# Editing a minibinder against regX3

The surface our binder covers on the bacterial sensory transduction protein regX3 is made of helices, loops and a short stretch of strand. Leucine and methionine side chains lie there among acidic and basic ones.

The target sequence: MILLLDERQQEELAQYLLERTTKTRTETMCFHLKHNWKQDSPLTEFQEGDLYICLEYRRVIVHEQEIALTIKEFDILLLLIMNPNRVFTYEVIMDLVWNEDYTYYSRKAINNHVCNLRKKLKTEPGDPDYIKSVTGIGYKFALP

Our starting binder, a helical protein of 79 residues: SPRALPRRARQLLPKASPEQRPRLERLIELGEERAERLAAAAGQGGDEERAFRRYMKVMIELSRLMSRVLEDAEAAAAQ

Modelled complex:
């Protein structure tokens, strides 16, 4: 039994979330990323080539294969894909994903998570590198 | 509307148990802050970077909370 909400309350909230359409500046920011959503969809979804991501379910699919990401790997991917071609510095990534100030140790932590994330997104040898390193600065989600 | 989620959550709040109340209150807070950050991003030039960082923090936290709520609902349905 789930102790946080009773079964009825969980279903009511989940149904509300599933029926709610979130339409904001996200549509403008995601113009370059194809969405498979309808106006009345409660989900915030992103599609770039064979890469699919759902914000609410925290679900990632590459070539129809669901990919398991850690919490921070997903948050990094979400941050980048929502803002294509924007360079996120190590300091910004640390602030937004870790809620921590940047230190001399932060770059290694970020690089390790991005390394693992990149490996997980590459399900086939010909898959694109969605996440680009900007040497000495940070990372971005690359669009053509 | 960006205020639909917090409005609906406020309607549910009187029915919430003491254990559930913090989650609904957090959803209300995040939903209202999302609406404020979207409005600020549209009209505020001088603090654009600060508004963007707040908006993205809210979106990440909403993602984590919503996935937990959906996961709990699926687990309850399987019981």
């Amino acid at each position: 039994m789930i102790l946080l909400l009773d079964e009825r309350q969980q279903e009511e909230l989940a149904q509300y979330l599933l029926e709610r359409t979130t339409k904001t500046r996200t549509e403008t920011m995601c113009f370059h990323l194809k969405h498979n959503w309808k106006q009345d969809s409660p989900l915030t979804e992103f599609q770039e080539g064979d890469l699919y991501i759902c914000l609410e379910y925290r679900r990632v699919i590459v070539h129809e294969q669901e990919i398991a990401l850690t919490i921070k790997e997903f948050d990094i991917l979400l941050l980048l894909i929502m803002n294509p071609n924007r360079v996120f510095t190590y300091e910004v990534i640390m602030d937004l994903v870790w809620n921590e100030d940047y230190t001399y140790y932060s770059r290694k932590a970020i690089n390790n998570h991005v390394c693992n994330l990149r490996k997980k997104l590459k399900t086939e040898p010909g898959d694109p590198d969605y996440i680009k390193s900007v040497t000495g600065i940070g990372y971005k989600f690359a669009l053509p | 509307s960006p205020r639909a989620l917090p409005r609906r959550a406020r309607q549910l709040l009187p029915k919430a148990s003491p254990e559930q109340r913090p989650r609904l209150e957090r959803l209300i807070e995040l939903g209202e802050e999302r609406a404020e950050r979207l409005a600020a991003a549209a009209g505020q030039g001088g603090d654009e970077e600060r508004a963007f960082r707040r908006y993205m923090k809210v979106m990440i936290e909403l993602s984590r909370l919503m996935s937990r709520v959906l996961e709990d609902a699926e687990a309850a349905a399987a019981q």

Nothing here has been made or tested, so every structure and binding effect is a prediction. We compare each candidate with the running best, initially the starting design. Edited residues belong to the binder, and the partners they touch belong to the target.

## Leu70 to Ile

Leu70, on the binder's third helix, rests against target Glu56 and Tyr57. Carrying Ile, the binder is predicted to bind about as well. The pose differs, but Ile keeps both partners, so either shape seems tolerated.

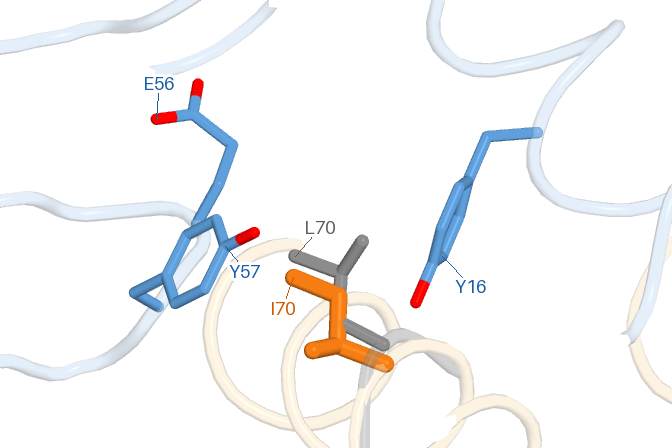
Leu70 to Ile near target Tyr16, Glu56 and Tyr57, with the old side chain gray (overlaid on the new pose), the new one orange and target residues blue. Dashes in these pictures mark polar contacts in a single prediction; the text goes by what most predictions agree on, which may be fewer bonds.

## Arg64 to Ala

On the same helix, Arg64 forms a salt bridge with target Asp75 and touches Ile71, close to the positive Arg58 and Lys72. If it becomes Ala, we expect weaker binding. Ala only grazes Arg58, and losing the bridge and packing probably outweighs any relief from repulsion.

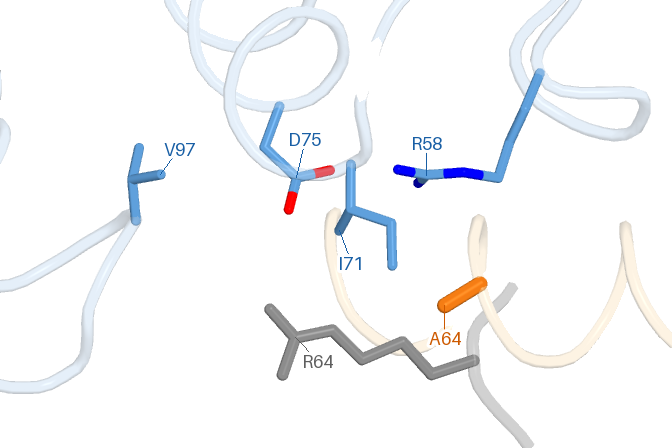
Arg64 to Ala, with target Arg58, Ile71 and Asp75.

## Tyr55 to Trp and Ser63 to Asn

Also on helix three, Tyr55 brushes target Met82, while Ser63 hydrogen-bonds to Arg58 and the Leu55 backbone. Predicted affinity declines. Asn keeps both bonds and reaches Leu78, but Trp finds no steady partner, and binder Met66 leaves target Glu56. Either larger side chain could be responsible.

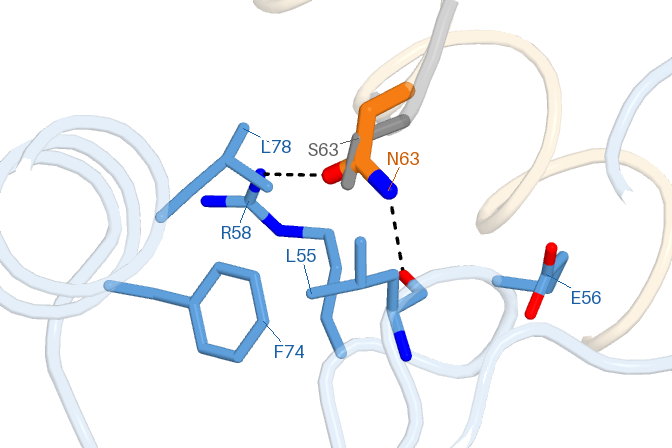
Ser63 to Asn, with target Leu55, Arg58 and Leu78.

## Glu49 to Gln and Phe52 to Tyr

Early in helix three, Glu49 pairs with target Arg86, and Phe52 lies against Asn83, Arg86 and Phe88. Carrying both edits, the binder is heavily impaired in modelled binding. In a different pose, Gln hydrogen-bonds to Arg86, while Tyr bonds to Asn83 and loses Phe88. Hydrogen bonds may be poor substitutes for a charge pair and aromatic packing.

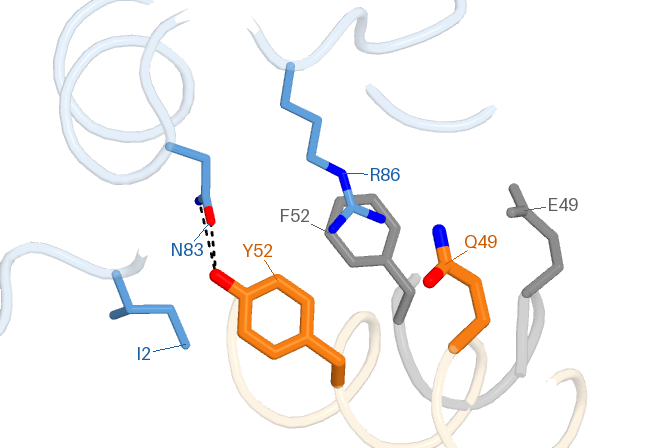
Phe52 to Tyr and Glu49 to Gln, with target Ile2, Asn83 and Arg86.

## Leu5 to Ile and Leu24 to Ile

Leu5, on helix one, touches target Leu17, and Leu24, on helix two, has no steady partner. If both become Ile, we expect about equal binding. The pose changes and neither Ile holds a contact, suggesting that the Leu17 contact contributes little.

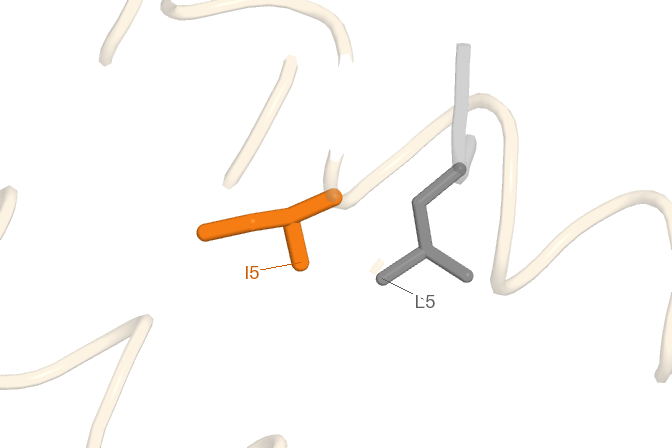
Leu5 to Ile, with no target residue close enough to draw.

## Leu24 to Arg

Now the unengaged Leu24 takes a positive charge. Computed affinity shows no real departure from the running best. The pose differs, but Arg also finds no partner, presumably because this position lies outside the interface.

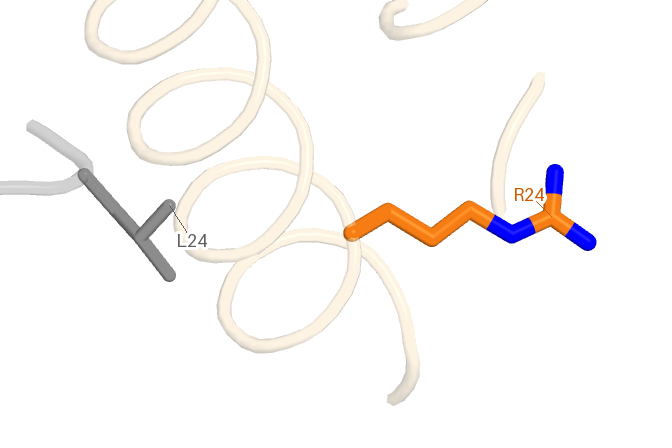
Leu24 to Arg, with no target residue in drawing range.

## Arg53 to Ala and Met56 to Gln

On helix three, Arg53 bridges to target Glu91 and Asp95, and Met56 nestles against Leu79 and Met82. With both edits, predicted binding is far weaker. Gln keeps those neighbours and bonds to the Leu79 backbone, but both salt bridges vanish and binder Phe52 loses Arg86 and Phe88. Lost charge pairing and a polar group on a greasy patch could both contribute.

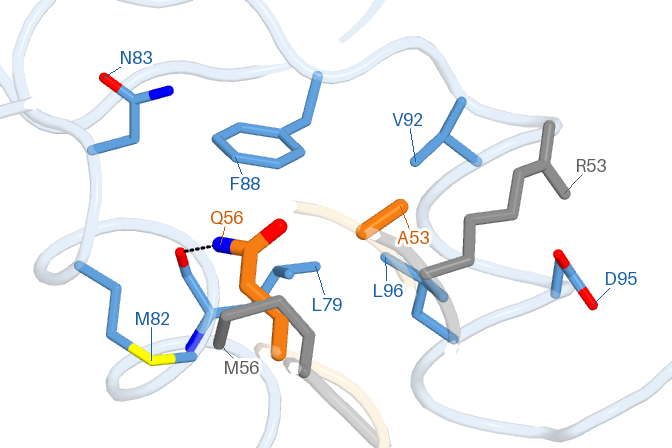
Met56 to Gln and Arg53 to Ala, with target Leu79, Met82, Asp95 and Leu96.

## Arg53 to Met and Leu70 to Phe

Here we replace Arg53, with its two acidic partners, and Leu70, beside target Glu56 and Tyr57. If we make these edits, the binder is expected to bind worse. Met lies against Val92 and Leu96, and Phe adds Leu17. The extra packing apparently cannot repay the lost salt bridges, though Phe may carry its own cost.

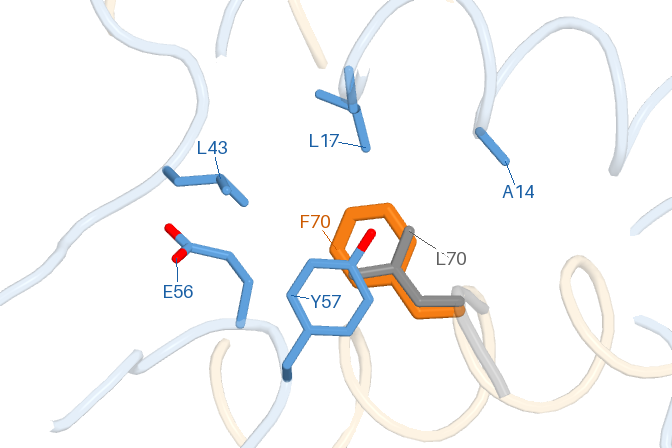
Leu70 to Phe, with target Leu17, Glu56 and Tyr57.

## Leu38 to Tyr and Met56 to Ser

Leu38, on helix two, has no lasting contact, while Met56 covers target Leu79 and Met82. Predicted affinity falls. Tyr reaches Leu33, Trp37 and the His35 backbone, but Ser scarcely meets the old partners. The uncovered hydrophobic patch is a plausible cause.

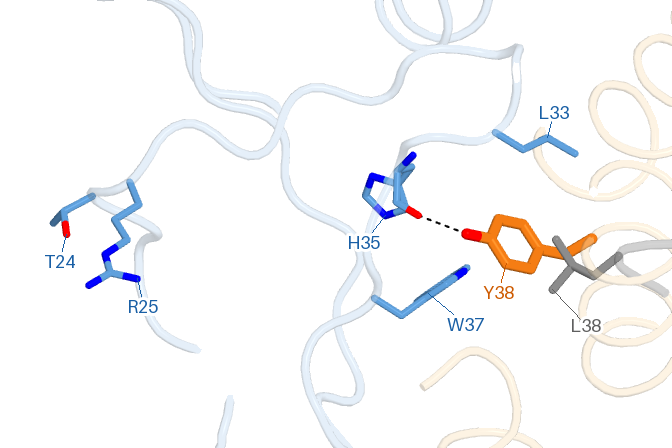
Leu38 to Tyr, with target Leu33, His35 and Trp37.

## Glu71 to Arg

Glu71, late in helix three, has no steady target contact. Carrying Arg, the binder is greatly improved in predicted binding, and this becomes the running best. Arg only skims target Tyr57, which explains little. The pose shifts, however, and binder Leu5 settles against Thr44, Leu55 and Met82, so the benefit may be indirect.

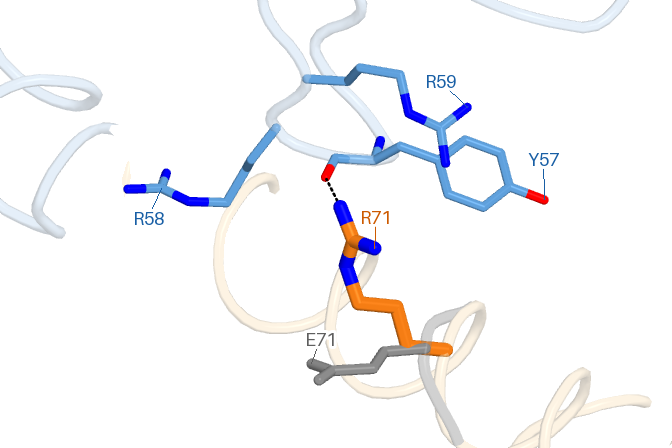
Glu71 to Arg, with target Tyr57, Arg58 and Arg59.

## Glu74 to Asp

One turn along, Glu74 now hydrogen-bonds to target Tyr57. If we shorten it to Asp, modelled binding stays about the same. Asp keeps the bond, so either acid seems to serve.

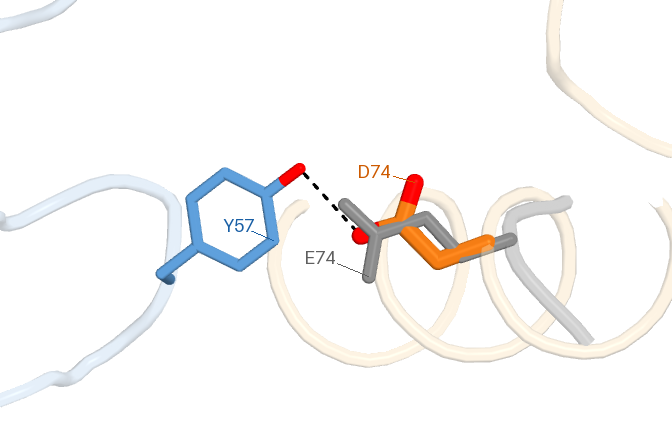
Glu74 to Asp, with target Tyr57.

## Met56 to Lys

We return to Met56, against target Leu79 and Met82. Computed affinity drops sharply. Lys touches Leu79 and Leu96 and bonds to Asn83, but loses Met82, and binder Leu5 loses all three partners. This single edit suggests that the hydrophobic patch takes a positive charge badly.

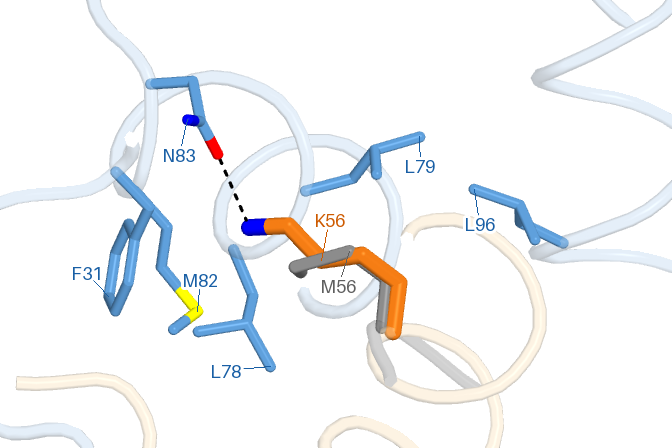
Met56 to Lys, with target Leu79, Met82, Asn83 and Leu96.

## Leu5 to Glu and Met56 to Leu

Leu5 sits against target Thr44, Leu55 and Met82, sharing that methionine with binder Met56. With both edits, predicted binding is severely impaired. Glu retains only a faint touch on Thr44, while Leu56 keeps Leu79 and trades Met82 for Phe88 and Leu96. Lost packing at position 5 may be the cause, but Leu's branched shape could also matter.

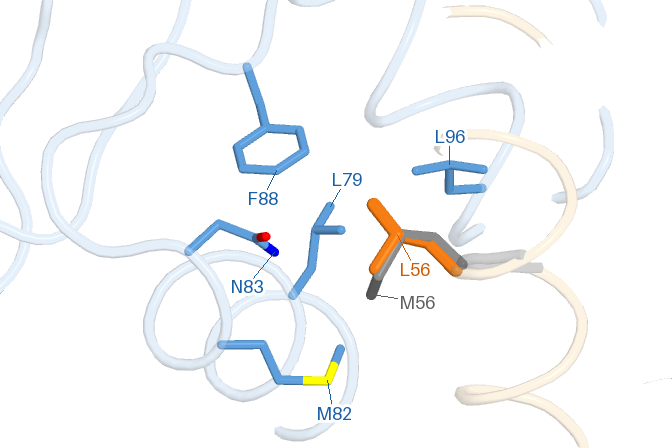
Met56 to Leu, with target Leu79, Met82, Phe88 and Leu96.

## Arg64 to Tyr and Arg71 to Phe

Arg64 holds target Asp75, and Arg71 lightly touches Tyr57. If both turn aromatic, we expect poorer binding. Tyr lies against Arg58 and Ile71 but cannot form the salt bridge, and Phe has no steady partner. Either loss of charge could matter.

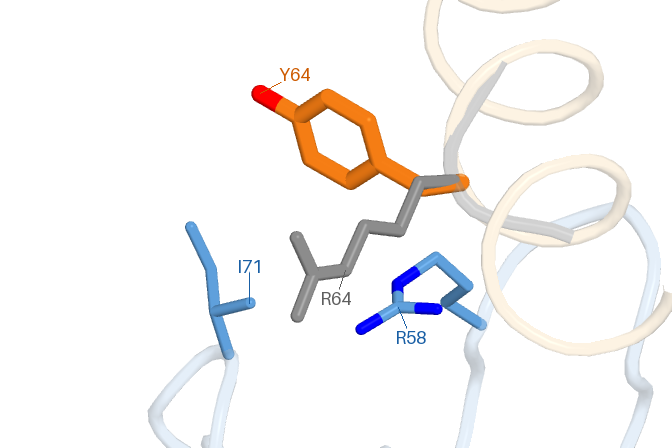
Arg64 to Tyr, with target Arg58 and Ile71.

## Glu48 to Lys and Arg64 to Tyr

Glu48, early in helix three, touches target Arg25, and Arg64 pairs with Asp75. Predicted affinity declines. Lys loses its partner and Tyr again gives up the bridge. Every replacement tried for Arg64 sacrifices that pairing, which points to a shared cause.

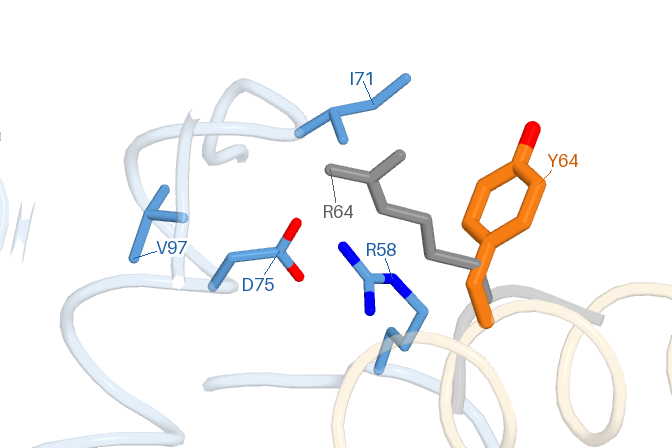
Arg64 to Tyr, with target Arg58, Ile71 and Asp75.

## Leu5 to Tyr and Leu12 to Asn

On helix one, Leu5 contacts target Thr44, Leu55 and Met82, while Leu12 has no steady partner. Carrying both edits, the binder is improved in modelled binding and becomes the running best. Tyr lies against Leu55 and Glu56, and Asn bonds to the Pro42 backbone. Binder Gln11 also bonds to the Asp40 backbone, and Arg71 pairs with target Glu66. Helix one seems better anchored, though we cannot credit either edit alone.

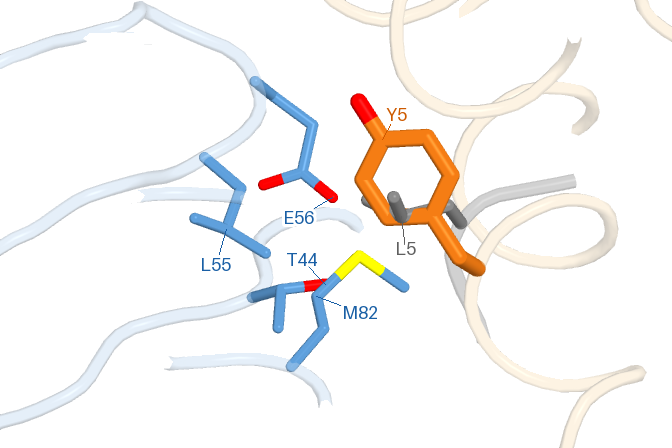
Leu5 to Tyr, with target Thr44, Leu55, Glu56 and Met82.

## Lys57 to Glu and Arg71 to Glu

On helix three, Lys57 bridges to target Asp95, and Arg71 bridges to Glu66 and bonds to the Tyr57 backbone. If both charges are reversed, we expect much weaker binding. Both bridges disappear, and binder Gln11 and Asn12 release their loop. Acids facing acids probably explain the loss.

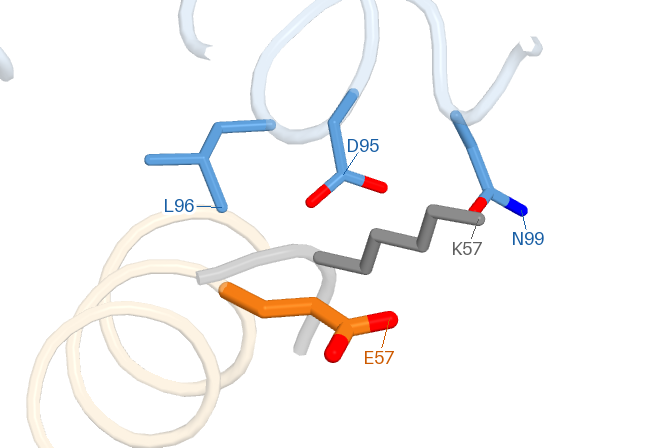
Lys57 to Glu, with target Asp95, Leu96 and Asn99.

## What this target wants

The overall best carries Glu71 to Arg, Leu5 to Tyr and Leu12 to Asn. It is predicted to bind far better than the start, with a confidently modelled interface.

Its sequence: SPRAYPRRARQNLPKASPEQRPRLERLIELGEERAERLAAAAGQGGDEERAFRRYMKVMIELSRLMSRVLRDAEAAAAQ

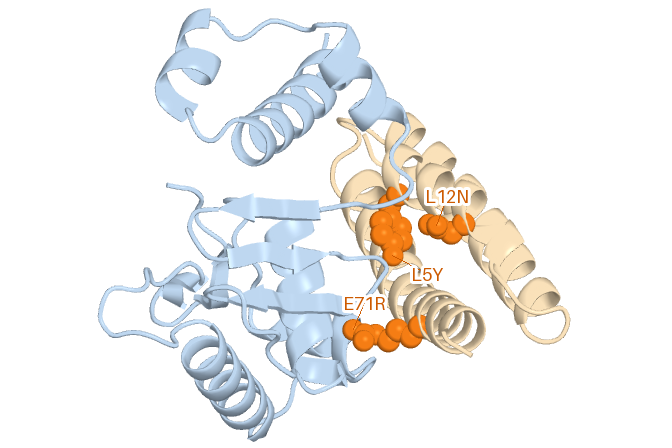
The final complex, with the target pale blue, the binder pale orange and the changed side chains as orange spheres.

The predictions favor a third helix that matches the target's charges: binder Arg53 and Lys57 at the Glu91 and Asp95 patch, Arg64 at Asp75, Arg71 at Glu66, and Glu49 at Arg86. Between them, they favor keeping binder Phe52 against Phe88, Met56 against Leu79, and a small Ser63 by Arg58. Much of this evidence comes from paired edits, with Met56, Arg64 and Arg71 tested singly.

On helix one, they favor Tyr5 together with Asn12, pairing a large, uncharged side chain with a hydrogen bond to the target's loop. There is some latitude for Leu or Ile at binder position 70 and either acid at 74. They disfavor removing or reversing the paired charges, or placing polar side chains at position 56, even when new contacts appear in return.